Target, a SnoaL-like domain-containing protein: MHNPSNEAQVRSLIDNWQQAVMDRDIQRIVSYYADDITSFDAVGALQFKGKAAYREHWEACMQVCPGPGIFEFHQLQVLADEELAFAHWLAHCGGTDAEGVTKACWMRVSAAYQRRAGQWLVVHEHWSAPFDMLTGTTQFDLQP

Starting design, a minibinder of 64 residues: MLEPMSLEEFLERVREALAGFKGDPDDPFDAFTIAYEVIIAARRYGIDPSDYPEILRFFKEALR

Predicted starting complex, target first:
């Protein structure tokens, strides 16, 4: 009998969610989110409160970059107990514009998960890149 | 949703808004953020999604 650990279950959620993003499947992407998710993305509004607002954000991002995406994770760490989990990683993320030009950058991601009715759901995401204090600009060219 | 707007009227308003753009057009973050805001506006004004590629091409030309 196989009974994966809580960490393994959260890693599987993250892998499946990553594939949903690569497939550009908005319905599947948001199916991993709690209805009351709060997200701090690197672009757009200061925060996205609730699954509906965050779905609209995903839709707009996909419409800006209609071509193939890059969505690769590095240094994924997961801490999980029975009810709560926390993960952080570096994401190489990018998109391809309508003229076929692809651009990508590295961002830091932190995420929180909660088990609800036997299912792990994302309750919070935080995406960022550091900014340069002297210029006030975001440093999208940094590498792991 | 705001009152629907024709594509031609929407593009003119985008051109006017971009005249004051002060970001770095070579910075992927600045370029993406402005394109995102343009698409969000297009959705709110009821622009048909089949027109979004033209909007994005127009936007890219305007940032050049």
């Amino acid at each position: 009998m196989h009974n994966p650990s809580n960490e393994a279950q959260v890693r599987s959620l993250i892998d499946n969610w990553q594939q949903a993003v690569m497939d550009r499947d908005i319905q599947r992407i948001v199916s991993y989110y709690a209805d009351d998710i709060t997200s701090f993305d690197a672009v757009g509004a200061l925060q996205f409160k609730g699954k509906a607002a965050y779905r609209e954000h995903w839709e707009a991002c996909m419409q800006v970059c209609p071509g193939p995406g890059i969505f690769e994770f590095h240094q994924l760490q997961v801490l999980a107990d029975e009810e709560l989990a926390f993960a952080h990683w570096l994401a190489h993320c990018g998109g391809t514009d309508a003229e076929g030009v692809t651009k990508a950058c590295w961002m830091r991601v932190s995420a929180a998960y909660q088990r609800r009715a036997g299912q792990w759901l994302v309750v919070h995401e935080h995406w960022s890149a550091p900014f340069d204090m002297l210029t006030g600009t975001t440093q999208f060219d940094l590498q792991p | 949703m705001l009152e629907p707007m024709s594509l031609e009227e929407f593009l003119e308003r985008v051109r006017e808004a971009l005249a004051g753009f002060k970001g770095d057009p070579d910075d992927p973050f600045d370029a993406f953020t402005i394109a995102y805001e343009v698409i969000i506006a297009a959705r709110r004004y009821g622009i048909d999604p089949s027109d979004y590629p033209e909007i994005l091409r127009f936007f890219k030309e305007a940032l050049r």

The site centres on a helical stretch of the target, where the nonpolar side chains of Ala60, Cys61 and Val64 lie beside polar His57 and Gln63 and acidic Glu56 and Glu59. Nearby loops contribute Val43, Gly44, Phe48, Cys65, Ala98, Glu99 and Phe140, and strands contribute Asp97, Val101, Lys103, Ala104 and Cys105. Every structure, and every gain, loss or tie, is computed rather than measured. Each mutant is made from the best design so far, called the current lead. At first this is the starting design, which cannot be placed on the target with confidence.

The p.Arg57Lys mutant brings no predicted gain or loss. The substitution keeps a positive charge in binder helix 3, and the binder's position remains uncertain. Arg57 stays.

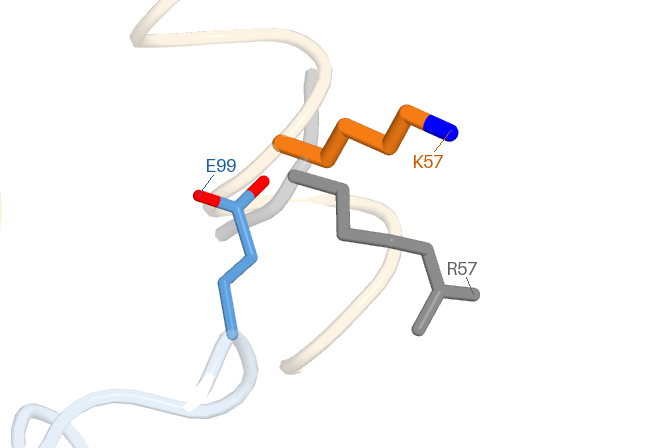
The p.Arg57Lys substitution with target Glu99, showing the old side chain in gray, the new one in orange and the target residue in blue. Dashes in these pictures mark polar contacts in a single prediction; some don't hold up in repeat predictions, and the text doesn't count them.

The double substitution p.Phe29Trp/p.Tyr36Thr is likely a setback for predicted binding. In binder helix 2, it enlarges one aromatic side chain and replaces another with a small polar one. Neither design docks reliably, and the effects of the two changes cannot be separated. Both are discarded.

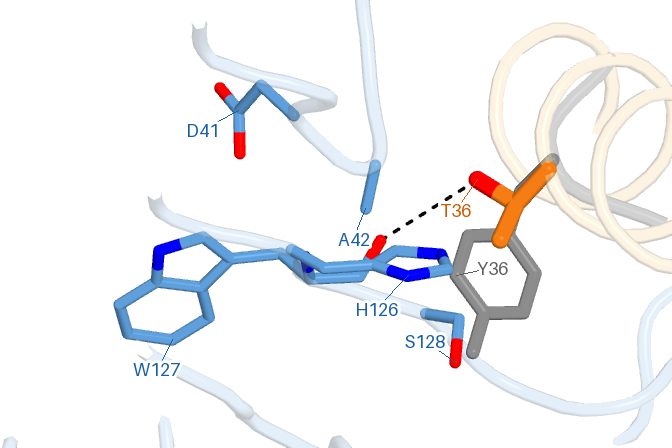
The p.Tyr36Thr substitution, with the old binder laid onto the new pose and target Asp41, Ala42, His126, Trp127 and Ser128 drawn.

For the p.Tyr36Arg mutant, the computed strength of binding shrinks. A flexible, positively charged chain replaces the aromatic ring in helix 2. The ring may be useful here, although there are no dependable contacts to compare. Tyr36 is retained.

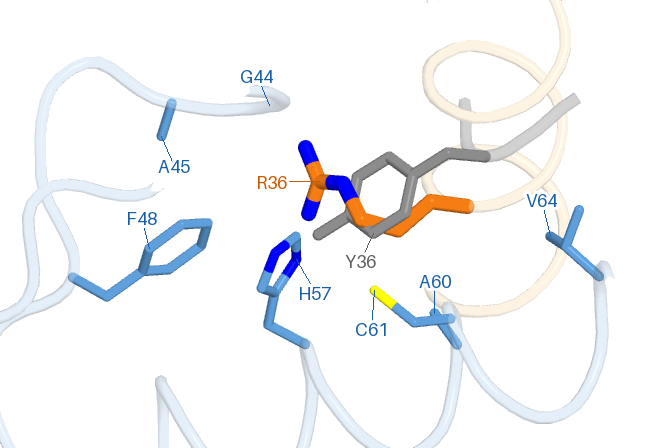
The p.Tyr36Arg substitution with target Gly44, Ala45, Phe48, His57, Ala60, Cys61 and Val64.

For p.Arg43Asp, the predicted binding verdict is unfavorable. This helix 2 side chain shortens and turns from positive to negative, which may suit a site rich in acidic residues poorly. With no settled placement for either design, that reason is tentative. Arg43 stays.

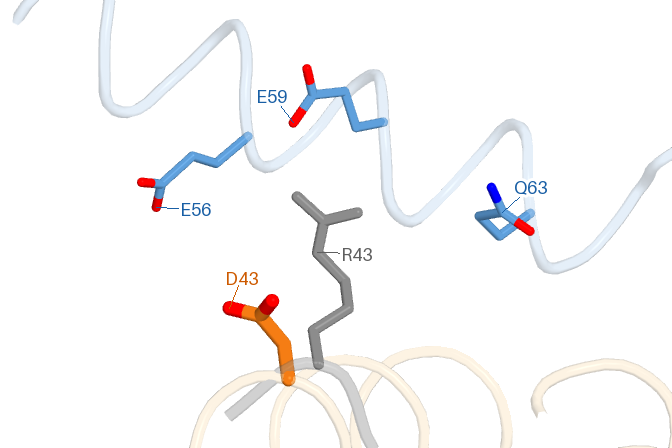
The p.Arg43Asp substitution with target Glu56, Glu59 and Gln63.

The p.Phe29Met mutant is expected to bind about as strongly as the current lead. Flexible methionine keeps this helix 2 position hydrophobic and leaves the docking unresolved. The starting design remains the current lead.

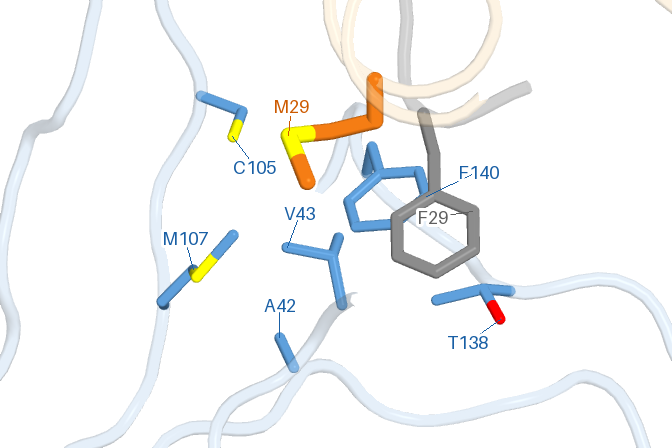
The p.Phe29Met substitution with target Ala42, Val43, Cys105, Met107, Thr138 and Phe140.

With p.Ile39Val/p.Lys60Tyr in place, the target is predicted to be engaged better than by the current lead. The binder now takes up a well-defined position. Its Val39, in helix 2 and one carbon smaller than isoleucine, nestles against target Ala60, Gln63 and Val64. Its Tyr60, in helix 3, rests against target Asp97 and Glu99.

The smaller valine may let the binder and target helices approach closely, while tyrosine offers a broad packing surface. Because the substitutions arrive together, neither can take the credit alone. Both enter the current lead.

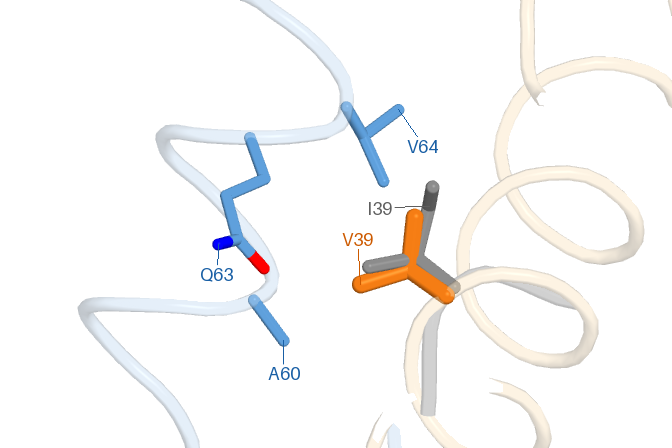
The p.Ile39Val substitution with target Ala60, Gln63 and Val64.

The p.Tyr52Val substitution is likely an improvement in modelled binding. Binder Tyr52, in helix 3, makes no lasting contact with the target, whereas Val52 lies against target Gln63. A compact side chain apparently fits this spot better than a large ring does. Val52 is carried forward.

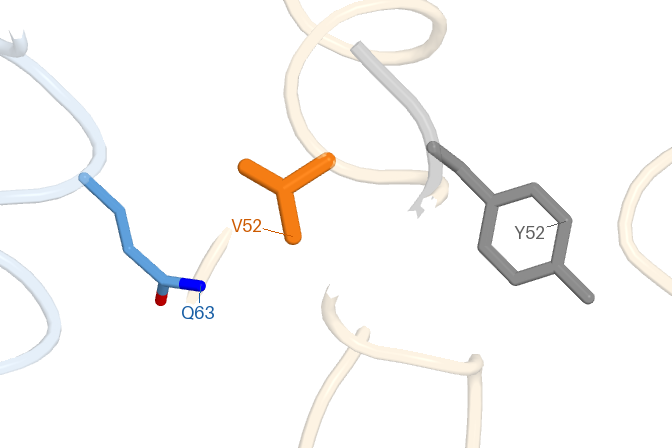
The p.Tyr52Val substitution with target Gln63.

For the p.Val39Tyr mutant, the predicted strength of binding falls sharply. Binder Val39 fits against target Ala60, Gln63 and Val64, but with tyrosine there the complex loses its defined arrangement. The ring is probably too bulky for the space between the helices. Val39 stays.

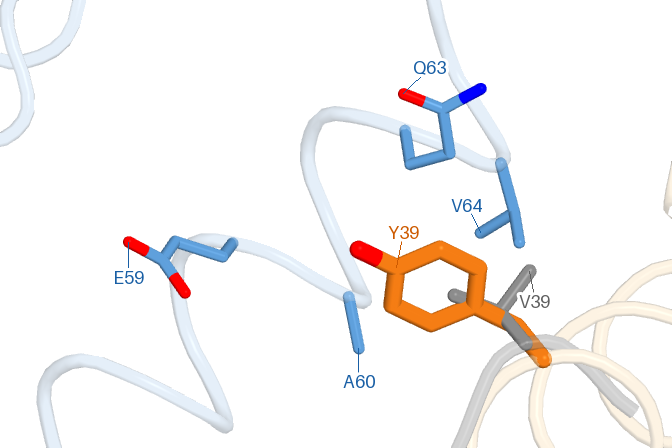
The p.Val39Tyr substitution with target Glu59, Ala60, Gln63 and Val64.

For p.Phe32Met/p.Ala35Leu, the computed verdict is strongly unfavorable. In helix 2 of the current lead, Phe32 covers a nonpolar patch formed by target Val43, Cys61, Val64 and Cys65, and Ala35 also meets Val64. The mutant no longer docks convincingly. Both new side chains are hydrophobic, so shape is the likelier problem: the loss of a flat ring, crowding by leucine, or both. Neither is kept.

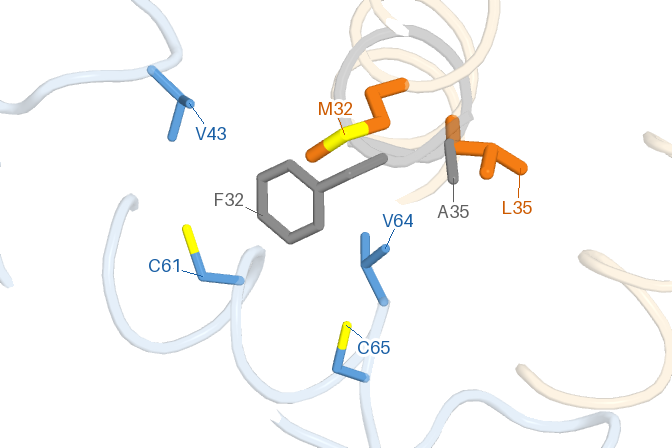
The p.Phe32Met/p.Ala35Leu substitutions with target Val43, Cys61, Val64 and Cys65.

The p.Ala35Ser mutant is predicted to bind less strongly than the current lead. Serine touches target Val64 just as alanine does, so no lost contact accounts for the decline. A plausible cost is the placement of a hydroxyl group against a side chain that cannot hydrogen bond with it. Ala35 is retained.

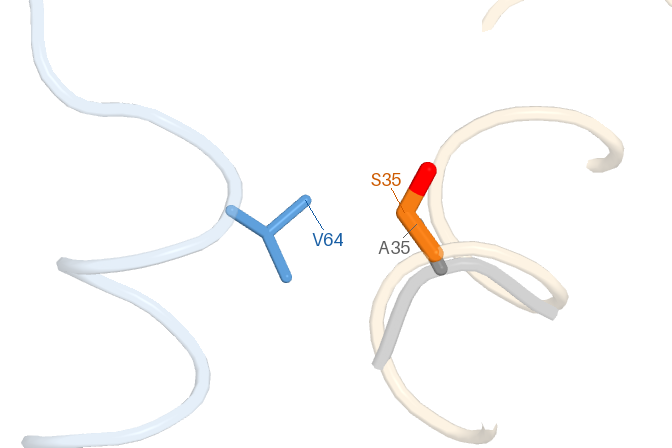
The p.Ala35Ser substitution with target Val64.

With p.Tyr36Leu in place, modelled engagement of the target is far worse than for the current lead. Binder Tyr36 lies against target Gly44, His57, Ala60 and Cys61 and forms a hydrogen bond with His57. Leucine has neither the ring nor the hydroxyl, and the mutant finds no reliable position. Hydrophobicity alone seems insufficient here, and Tyr36 stays.

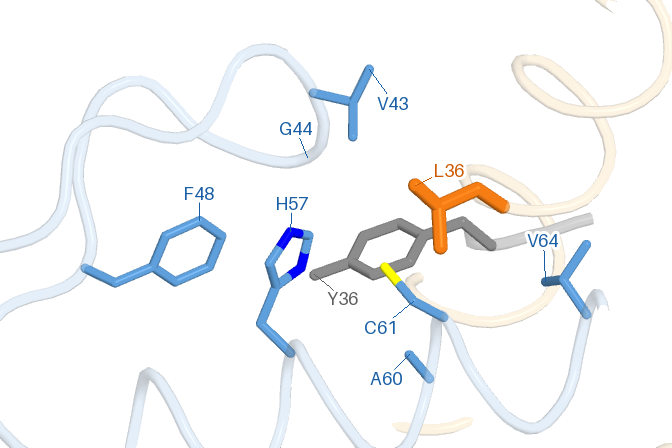
The p.Tyr36Leu substitution with target Val43, Gly44, Phe48, His57, Ala60, Cys61 and Val64.

The p.Glu37Lys substitution is likely an improvement in predicted binding. Neither side chain at this helix 2 position holds a contact with the target, although binder Tyr60 gains one with target Ala98. Reversing the charge may make the binder more compatible with the acidic site, but no direct contact demonstrates this. Lys37 joins the current lead.

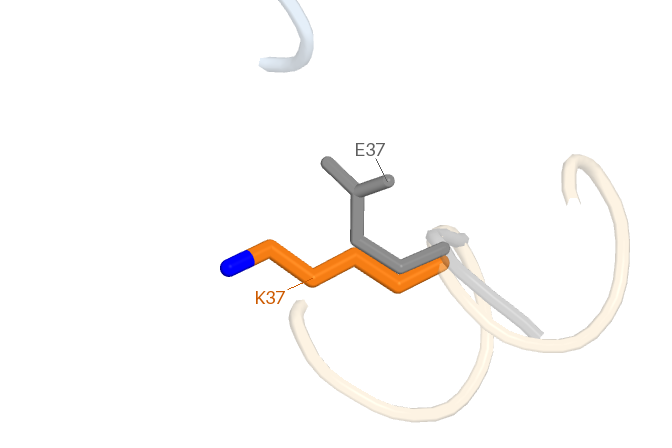
The p.Glu37Lys substitution, with no target residue close enough to be drawn.

For p.Ala35Ser, now made in the presence of Lys37, the expected strength of binding shrinks greatly. Once more, both alanine and serine touch target Val64. A loss in both backgrounds supports the inference that this contact favors a nonpolar side chain, though the contacts do not explain why the penalty is larger here. Ala35 again stays.

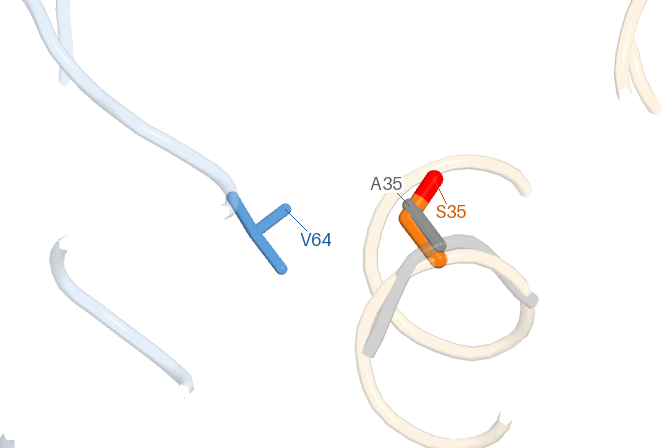
The p.Ala35Ser substitution with target Val64.

For p.Pro49Ser, the predicted binding verdict is neutral. At this helix 3 position, proline and serine alike only graze target Gln63, which may be why their different chemistry matters little. The current lead keeps Pro49.

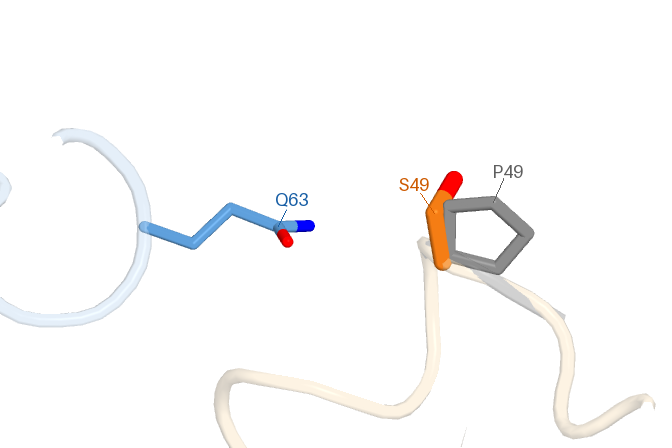
The p.Pro49Ser substitution with target Gln63.

The p.Tyr36His mutant is computed to bind far less strongly than the current lead. Tyrosine's fit against target Gly44, His57, Ala60 and Cys61 gives way to an uncertain placement of the whole binder. Histidine is aromatic and can form hydrogen bonds, but it is shorter and more polar. Since threonine, arginine and leucine also fare worse, the position appears to need tyrosine's combination of ring, reach and hydroxyl. Tyr36 is retained.

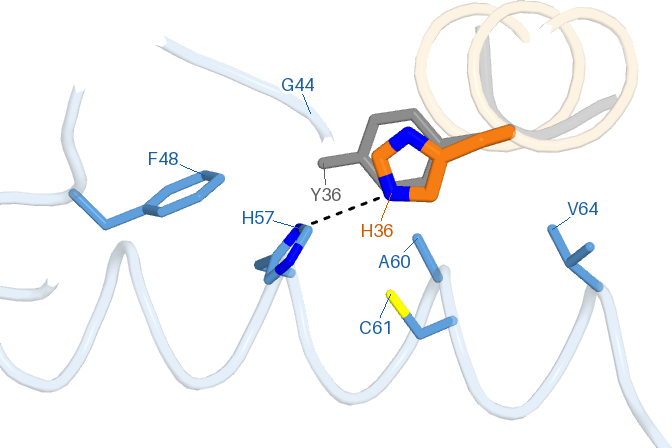
The p.Tyr36His substitution with target Gly44, Phe48, His57, Ala60, Cys61 and Val64.

With p.Ala31Val in place, the target is predicted to be engaged far better than by the current lead. Neither residue at this helix 2 position makes a persistent target contact, and binder Tyr60 loses its contact with target Ala98, so the contacts do not explain the gain. The larger valine might improve packing within the binder and steady the helix that presents Phe32 and Tyr36. Val31 is kept.

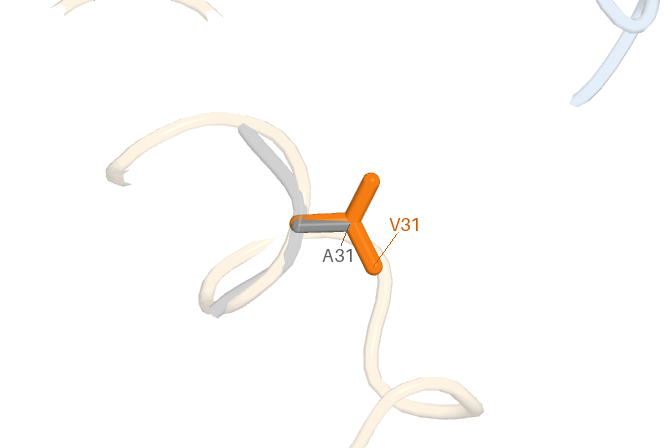
The p.Ala31Val substitution, with no target residue close enough to be drawn.

The best design overall carries p.Ala31Val/p.Glu37Lys/p.Ile39Val/p.Tyr52Val/p.Lys60Tyr. It is predicted to bind far better than the starting design, and its interface is modelled with confidence.

Final sequence: MLEPMSLEEFLERVREALAGFKGDPDDPFDVFTIAYKVVIAARRYGIDPSDVPEILRFFYEALR

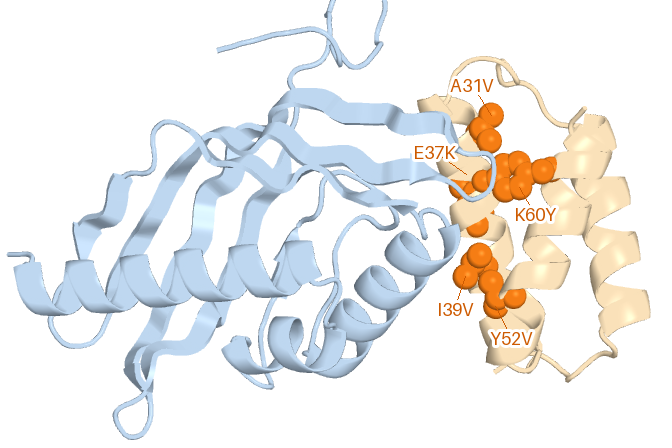
The whole final complex, with the target in pale blue, the binder in pale orange and the side chains that differ from the start as orange spheres.

The predictions favor a binder whose helix 2 presents a closely fitted, largely nonpolar face to target Ala60, Cys61 and Val64. On that face they favor tyrosine at position 36, hydrogen bonded to target His57, a small nonpolar alanine at 35 and a compact valine at 39. Binder Phe32 lays its ring against target Cys61, Val64, Cys65 and Lys103, although its contribution is never isolated. Binder Pro28 and Phe29 extend the face to target Lys103, with Phe29 also reaching Cys105 and Phe140, while binder Ile40 meets target Glu56 and Ala60.

Around this face, the modelled complex pairs positive charges with the target's acidic residues. Binder Arg43 forms a salt bridge with target Glu59 and a hydrogen bond with Gln63. Binder Arg44 and Arg64, both untested by substitution, form salt bridges with target Glu56 and Glu99, respectively. From helix 3, compact Val52 meets target Gln63, and aromatic Tyr60 meets target Asp97 and Glu99. Binder Val31 and Lys37 are favored even without steady contacts of their own.

The predictions argue against replacing binder Tyr36, putting a bulky ring at 39 or a polar side chain at 35, making position 43 acidic, or combining methionine at 32 with leucine at 35.